User: This 76-residue minibinder is aimed at translation initiation factor 2 subunit beta. How does it sit?

Target: MDLKNYDDLLDEAYNKIPENVKQSSRFEIPNVKLRYEGKNTYITNFNKIIDTLNRSRKHFIGIFLKNVGTMGEIRGNQLFLKSRFKHTVLDRLIKEYAKEYILCNVCNKPDTRITKEGRKQVLKCTACGARTEIKEK

Starting design: PSKYEDELEELIEEEERAMRKLAEALKLALLAAKSKKNAAEIRREYGEYEIQMKAWFKEMKRQLRKKIKEERAANQ

Expert: All structures and outcomes here are computational estimates, and none has been measured. Two binder helices lie against the target's N-terminal region. On the first, Glu14 hydrogen-bonds to target Tyr6, while Leu22 and Leu28 meet target Leu10 and Ile17. On the second, Tyr49, Met53, Trp56 and Phe57 cover a largely hydrophobic strip including target Tyr6, Leu9 and Ala13, and Glu45 forms a salt bridge with target Lys16.

User: The first trial is L31Y, where the leucine touches target Val21. How does it affect the bound state?

Expert: Predicted stability is about the same, so the starting design stays. Tyrosine also touches Val21, and its extra bulk finds no new partner.

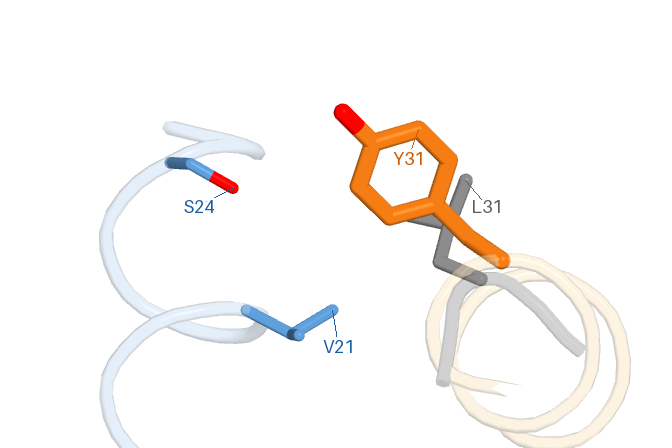
L31Y near target Val21 and Ser24, with the old binder overlaid on the new pose, the old side chain gray, the new one orange and target residues blue. Dashes in these pictures mark polar contacts in a single prediction; the text goes by what most predictions agree on, which may be fewer bonds.

User: Ala25 only grazes target Ile17. Is A25Y likely to gain or lose affinity?

Expert: It is predicted to gain, and becomes the best design so far. The pose shifts, and the tyrosine lies against target Leu10, Ala13, Tyr14 and Ile17. Its ring probably fills hydrophobic space that alanine leaves empty.

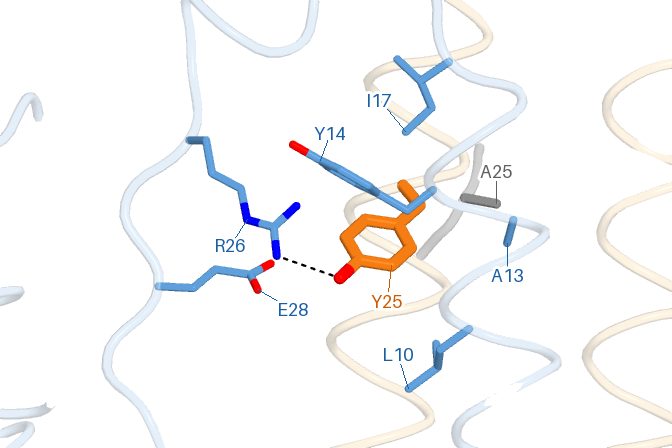
A25Y with target Leu10, Ala13, Tyr14 and Ile17.

User: Lys21 rests on target Leu10. Would K21R bind less well than the best design so far?

Expert: No, it is expected to bind better, and is kept. Arginine retains Leu10 and hydrogen-bonds to the backbone of target Pro110, while binder Tyr25 gains a hydrogen bond to target Asp111. These bonds seem to outweigh the nearby like charge of target Arg55.

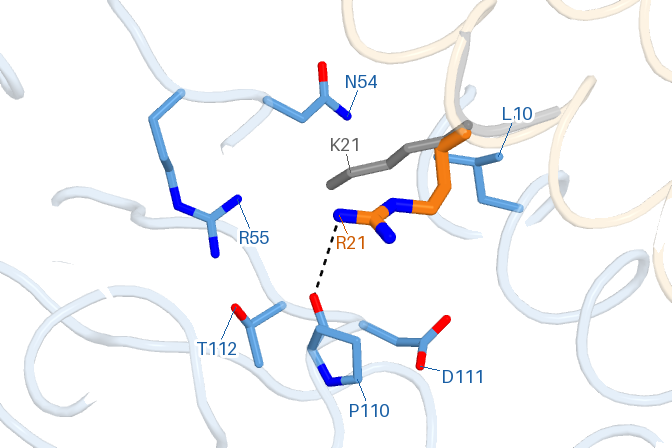
K21R with target Leu10, Arg55, Pro110 and Asp111, the old binder overlaid on the new pose.

User: Next come L31F, Y49I and W56Y. Leu31 now only brushes target Val21, Tyr49 touches target Leu9, Glu12, Ala13 and Lys16, and Trp56 spans target Leu3 through Tyr6. Is binding tighter?

Expert: Yes, in the prediction, and all three carry forward. Phe31 remains marginal, Ile49 keeps the same partners, and Tyr56 retains target Asn5 and Tyr6. Binder Glu45 regains its salt bridge to Lys16. Smaller side chains may let the second helix settle, but no single mutation can take the credit.

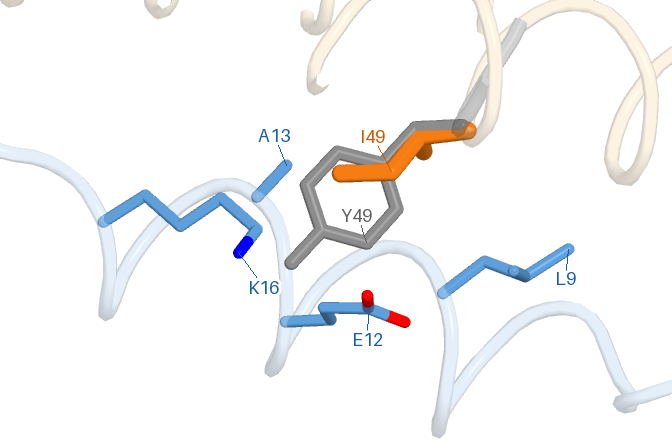
Y49I with target Leu9, Glu12, Ala13 and Lys16.

User: Ala29 lightly touches target Lys16 and Pro18. Does A29I weaken or strengthen the association?

Expert: It is predicted to weaken it, and is dropped. Isoleucine reaches target Lys16 and Ile17, but binder Glu45 loses its packing against Lys16, and binder Met53 loses target Tyr6. The branched side chain may wedge the surfaces apart.

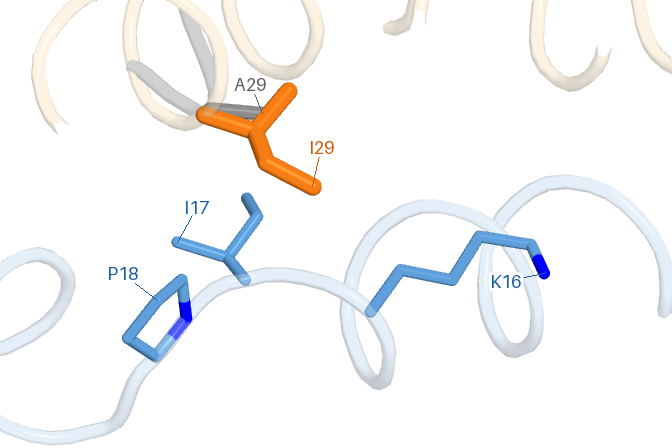
A29I with target Lys16, Ile17 and Pro18.

User: Take A18Y, R21Q and Q52Y. Ala18 touches target Tyr6, Arg21 meets target Leu10 and Pro110, and Gln52 touches target Leu9. Is the hold reduced?

Expert: Yes, the modelled hold is much weaker, so none is kept. Tyr18 adds hydrogen bonds to target Asp7 and Arg113, and Tyr52 stays on Leu9. However, Gln21 lacks the Pro110 bond, and the salt bridge to target Lys16 disappears. The new contacts apparently cannot offset the losses.

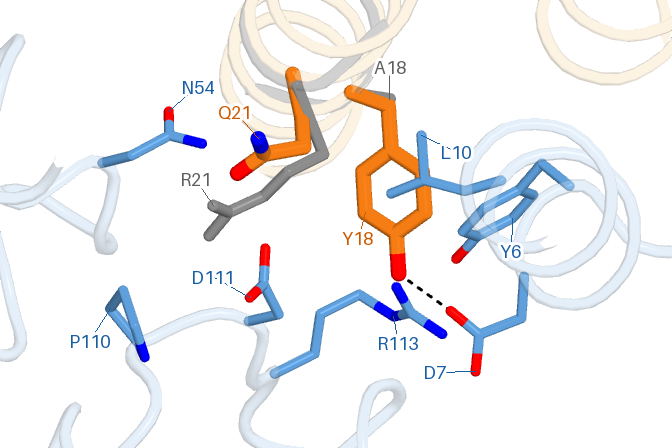
R21Q and A18Y with target Tyr6, Asp7, Leu10, Pro110 and Arg113.

User: Consider R21Y, L28Y and Q52M. Arg21 and Gln52 sit as before, and Leu28 touches target Ile17, Val21 and Arg26. What happens to the bound state?

Expert: It is predicted to be strongly destabilised, and the set is discarded. No reliable arrangement emerges, so contacts cannot explain it, though losing Arg21 is a plausible contributor.

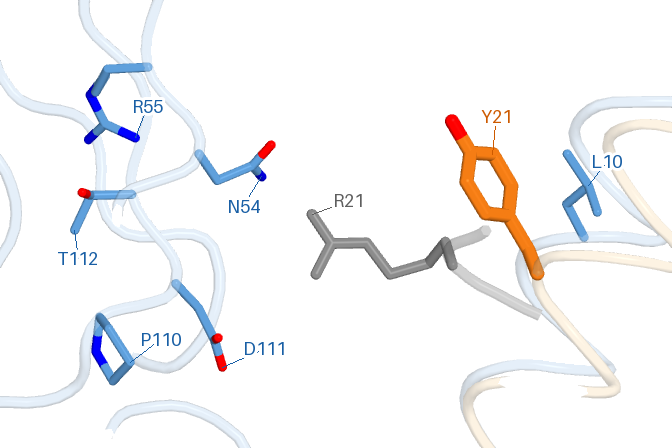
R21Y with target Leu10, Arg55, Pro110 and Asp111.

User: Now R17L, E24W and I49N. Arg17 lies along target Asn54, Arg55 and Ser56, with a backbone hydrogen bond to Asn54. Glu24 pairs with target Arg26, and Ile49 covers target Leu9, Glu12, Ala13 and Lys16. Does affinity rise or fall?

Expert: It is expected to fall, so these are dropped. Leu17 loses the hydrogen bond and Ser56, Trp24 finds no stable partner, and Asn49 keeps only Leu9. Binder Glu13 gains hydrogen bonds, but probably too little to replace a salt bridge and hydrophobic cover.

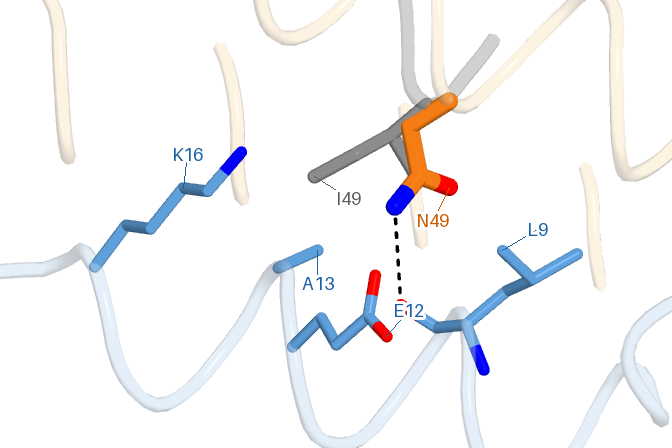
I49N with target Leu9, Glu12, Ala13 and Lys16.

User: Arg20 forms a salt bridge with target Asp51 and a hydrogen bond with target Asn54. Would R20K bind less well?

Expert: Yes, according to the prediction, so arginine stays. Lysine keeps the salt bridge and bonds to the Asp51 backbone, but loses the Asn54 hydrogen bond. Arginine's broad guanidinium group probably serves both partners better.

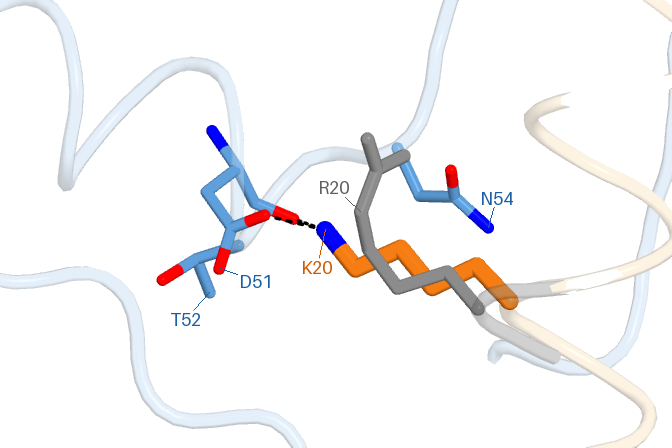
R20K with target Asp51, Thr52 and Asn54.

User: Does L28Y alone, replacing the leucine against target Ile17, Val21 and Arg26, bind more tightly?

Expert: No, computed binding is essentially unchanged, and leucine stays. Tyrosine keeps Ile17 and Val21 but loses Arg26. The ring seems tolerated, so it is unlikely by itself to explain the earlier result with R21Y and Q52M.

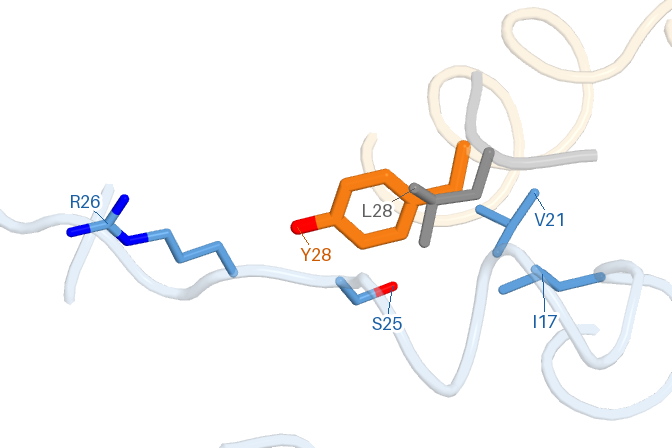
L28Y with target Ile17, Val21 and Arg26.

User: Try E13R, R20K and A32V. Glu13 grazes target Arg57, Arg20 engages target Asp51 and Asn54, and Ala32 touches target Pro18. Is the association stronger or weaker?

Expert: Far weaker in the prediction, with no dependable pose, so none is kept. R20K is already unfavorable alone, and Arg13 might be repelled by Arg57, but there are no contacts to confirm this.

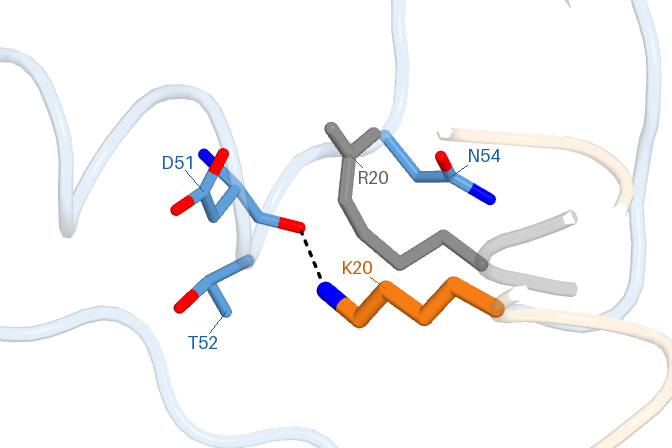
R20K with target Asp51, Thr52 and Asn54.

User: Glu10 forms a salt bridge with target Lys58. Does E10K loosen the hold?

Expert: Yes, the predicted hold drops sharply, and glutamate stays. Lys10 has no lasting target contact, and the distant salt bridge to target Lys16 also goes. Turning attraction into repulsion probably unsettles the wider interface.

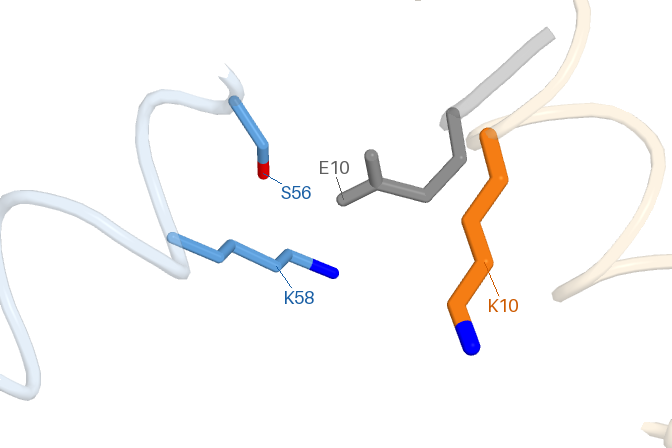
E10K with target Ser56 and Lys58.

User: What do F31K, A32S and Q52W do to the bound state? Phe31 skims target Val21, Ala32 touches target Pro18, and Gln52 touches target Leu9.

Expert: They are predicted to stabilise it, giving a new best design so far. Lys31 makes no persistent contact, Ser32 keeps Pro18, and Trp52 reaches target Met1 and Lys4 as well as Leu9. The broad indole ring is a plausible source of the gain, though it is not tested alone.

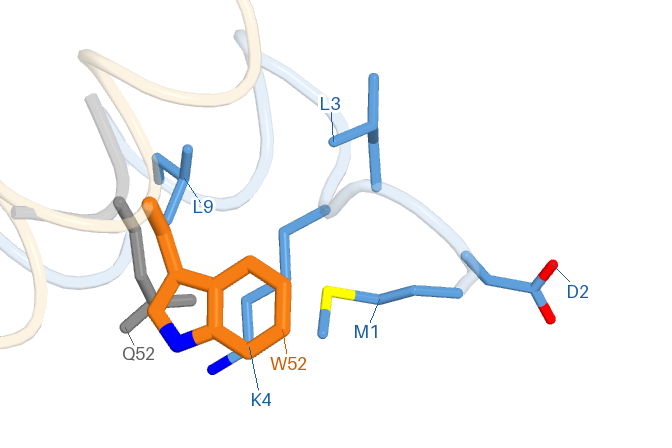
Q52W with target Met1, Lys4 and Leu9.

User: Next are E13V, A18L and I49V. Glu13 brushes target Ser56, Ala18 touches target Tyr6, and Ile49 covers target Leu9, Glu12, Ala13 and Lys16. Is affinity gained or lost?

Expert: A large loss is predicted, and the set is dropped. Without a trustworthy pose the cause is unclear, though Leu18 might crowd Tyr6 and Val49 might cover too little.

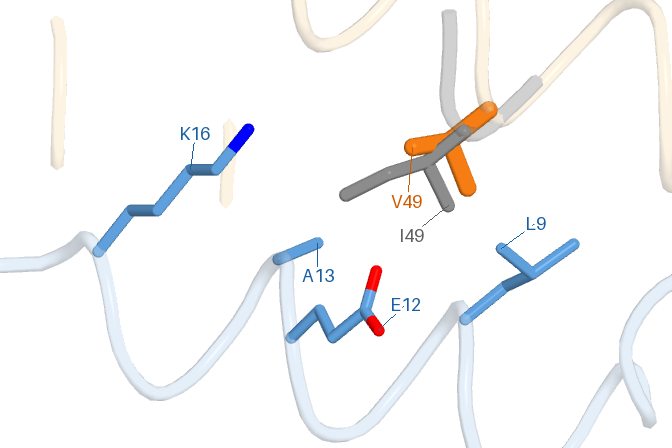
I49V with target Leu9, Glu12, Ala13 and Lys16.

User: Arg21 still bonds to the backbone of target Pro110, close to target Arg55. Would R21Q alone bind less well?

Expert: Yes, it is expected to bind far less well, so arginine stays. Glutamine touches target Leu10 but misses Pro110. Binder Tyr25 loses its hydrogen bond to target Asp111, and binder Arg17 and Arg20 lose contacts with target Asn54. Arg21 seems to support this whole network.

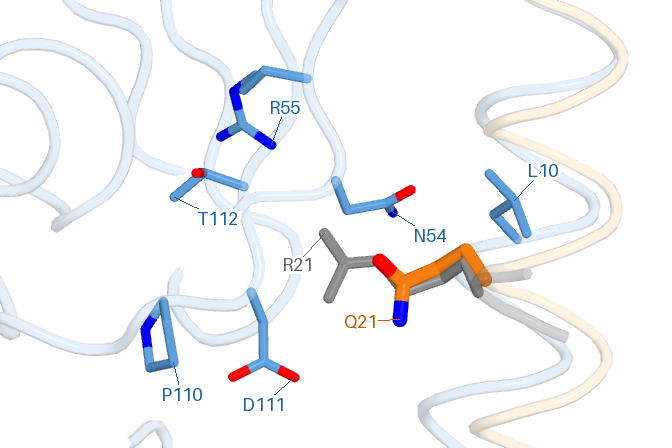
R21Q with target Leu10, Asn54, Pro110 and Asp111.

User: Consider L22F, E24N and A55H. Leu22 and Ala55 just reach target Ala13 and Leu3, respectively, and Glu24 pairs with target Arg26. Is binding tighter?

Expert: No, modelled binding is much weaker, and none carries forward. Phe22 meets Ala13 and His55 meets target Met1, but Asn24 gives up the salt bridge, and binder Met53 loses target Tyr6. Lost charge pairing and added bulk may both contribute.

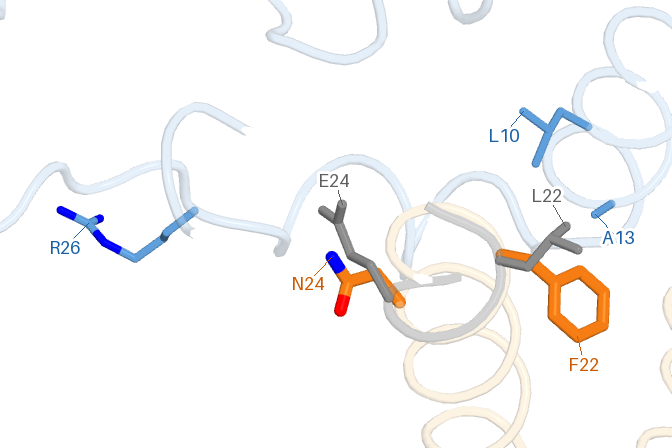
L22F and E24N with target Leu10, Ala13 and Arg26.

User: Tyr56 lies against target Tyr6. Does Y56E weaken or strengthen the association?

Expert: It weakens the predicted association, so tyrosine stays. Glutamate touches target Asn5 and bonds to the Tyr6 backbone, but the ring contact is gone. Binder Glu45 also loses target Lys16, and binder Trp52 loses target Met1. An aromatic ring probably seats this helix better.

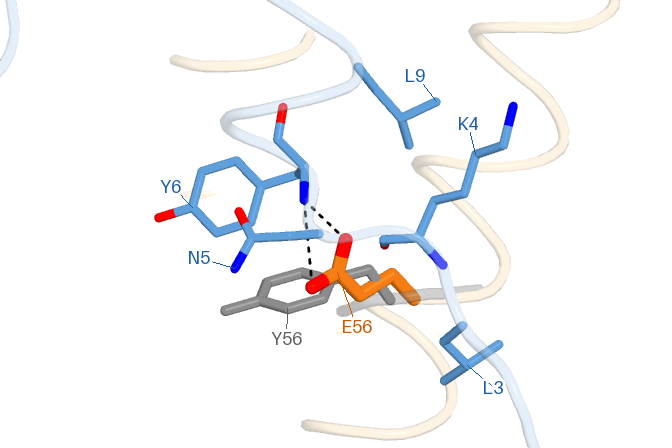
Y56E with target Asn5, Tyr6 and Leu9.

User: Which design is best overall, and what does this target want?

Expert: The best carries K21R, A25Y, L31K, A32S, Y49I, Q52W and W56Y. It is predicted to bind far better than the start, with a confidently modelled interface.

Final design: PSKYEDELEELIEEEERAMRRLAEYLKLALKSAKSKKNAAEIRREYGEIEIWMKAYFKEMKRQLRKKIKEERAANQ

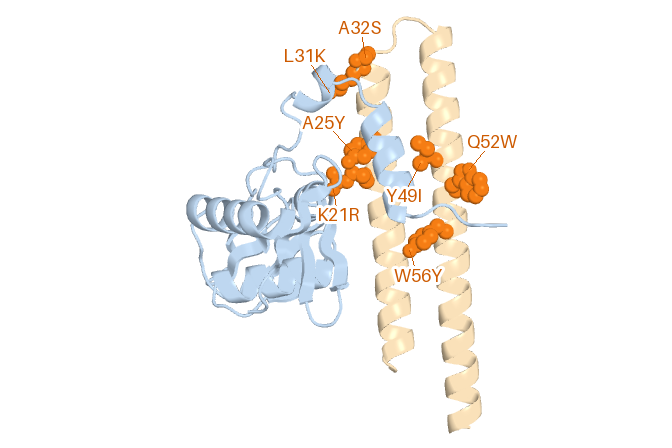
The whole final complex, with the target pale blue, the binder pale orange and side chains that differ from the start as orange spheres.

The predictions favor hydrophobic cover over target Tyr6, Leu9, Ala13 and Ile17. On the binder, that means tyrosine at 25, leucine or tyrosine at 28, methionine at 53, and aromatic rings at 56 and 57. Ile49 and Trp52 fit this picture, though each arrives with other mutations.

Around that core, they favor binder Arg21 for the target's Pro110 backbone, Arg20 for target Asn54, and glutamates at 10, 24 and 45 for target Lys58, Arg26 and Lys16. Position 31 appears permissive. They disfavor replacing either arginine, reversing the charge at 10, adding branched bulk at 29, or putting an acid at 56.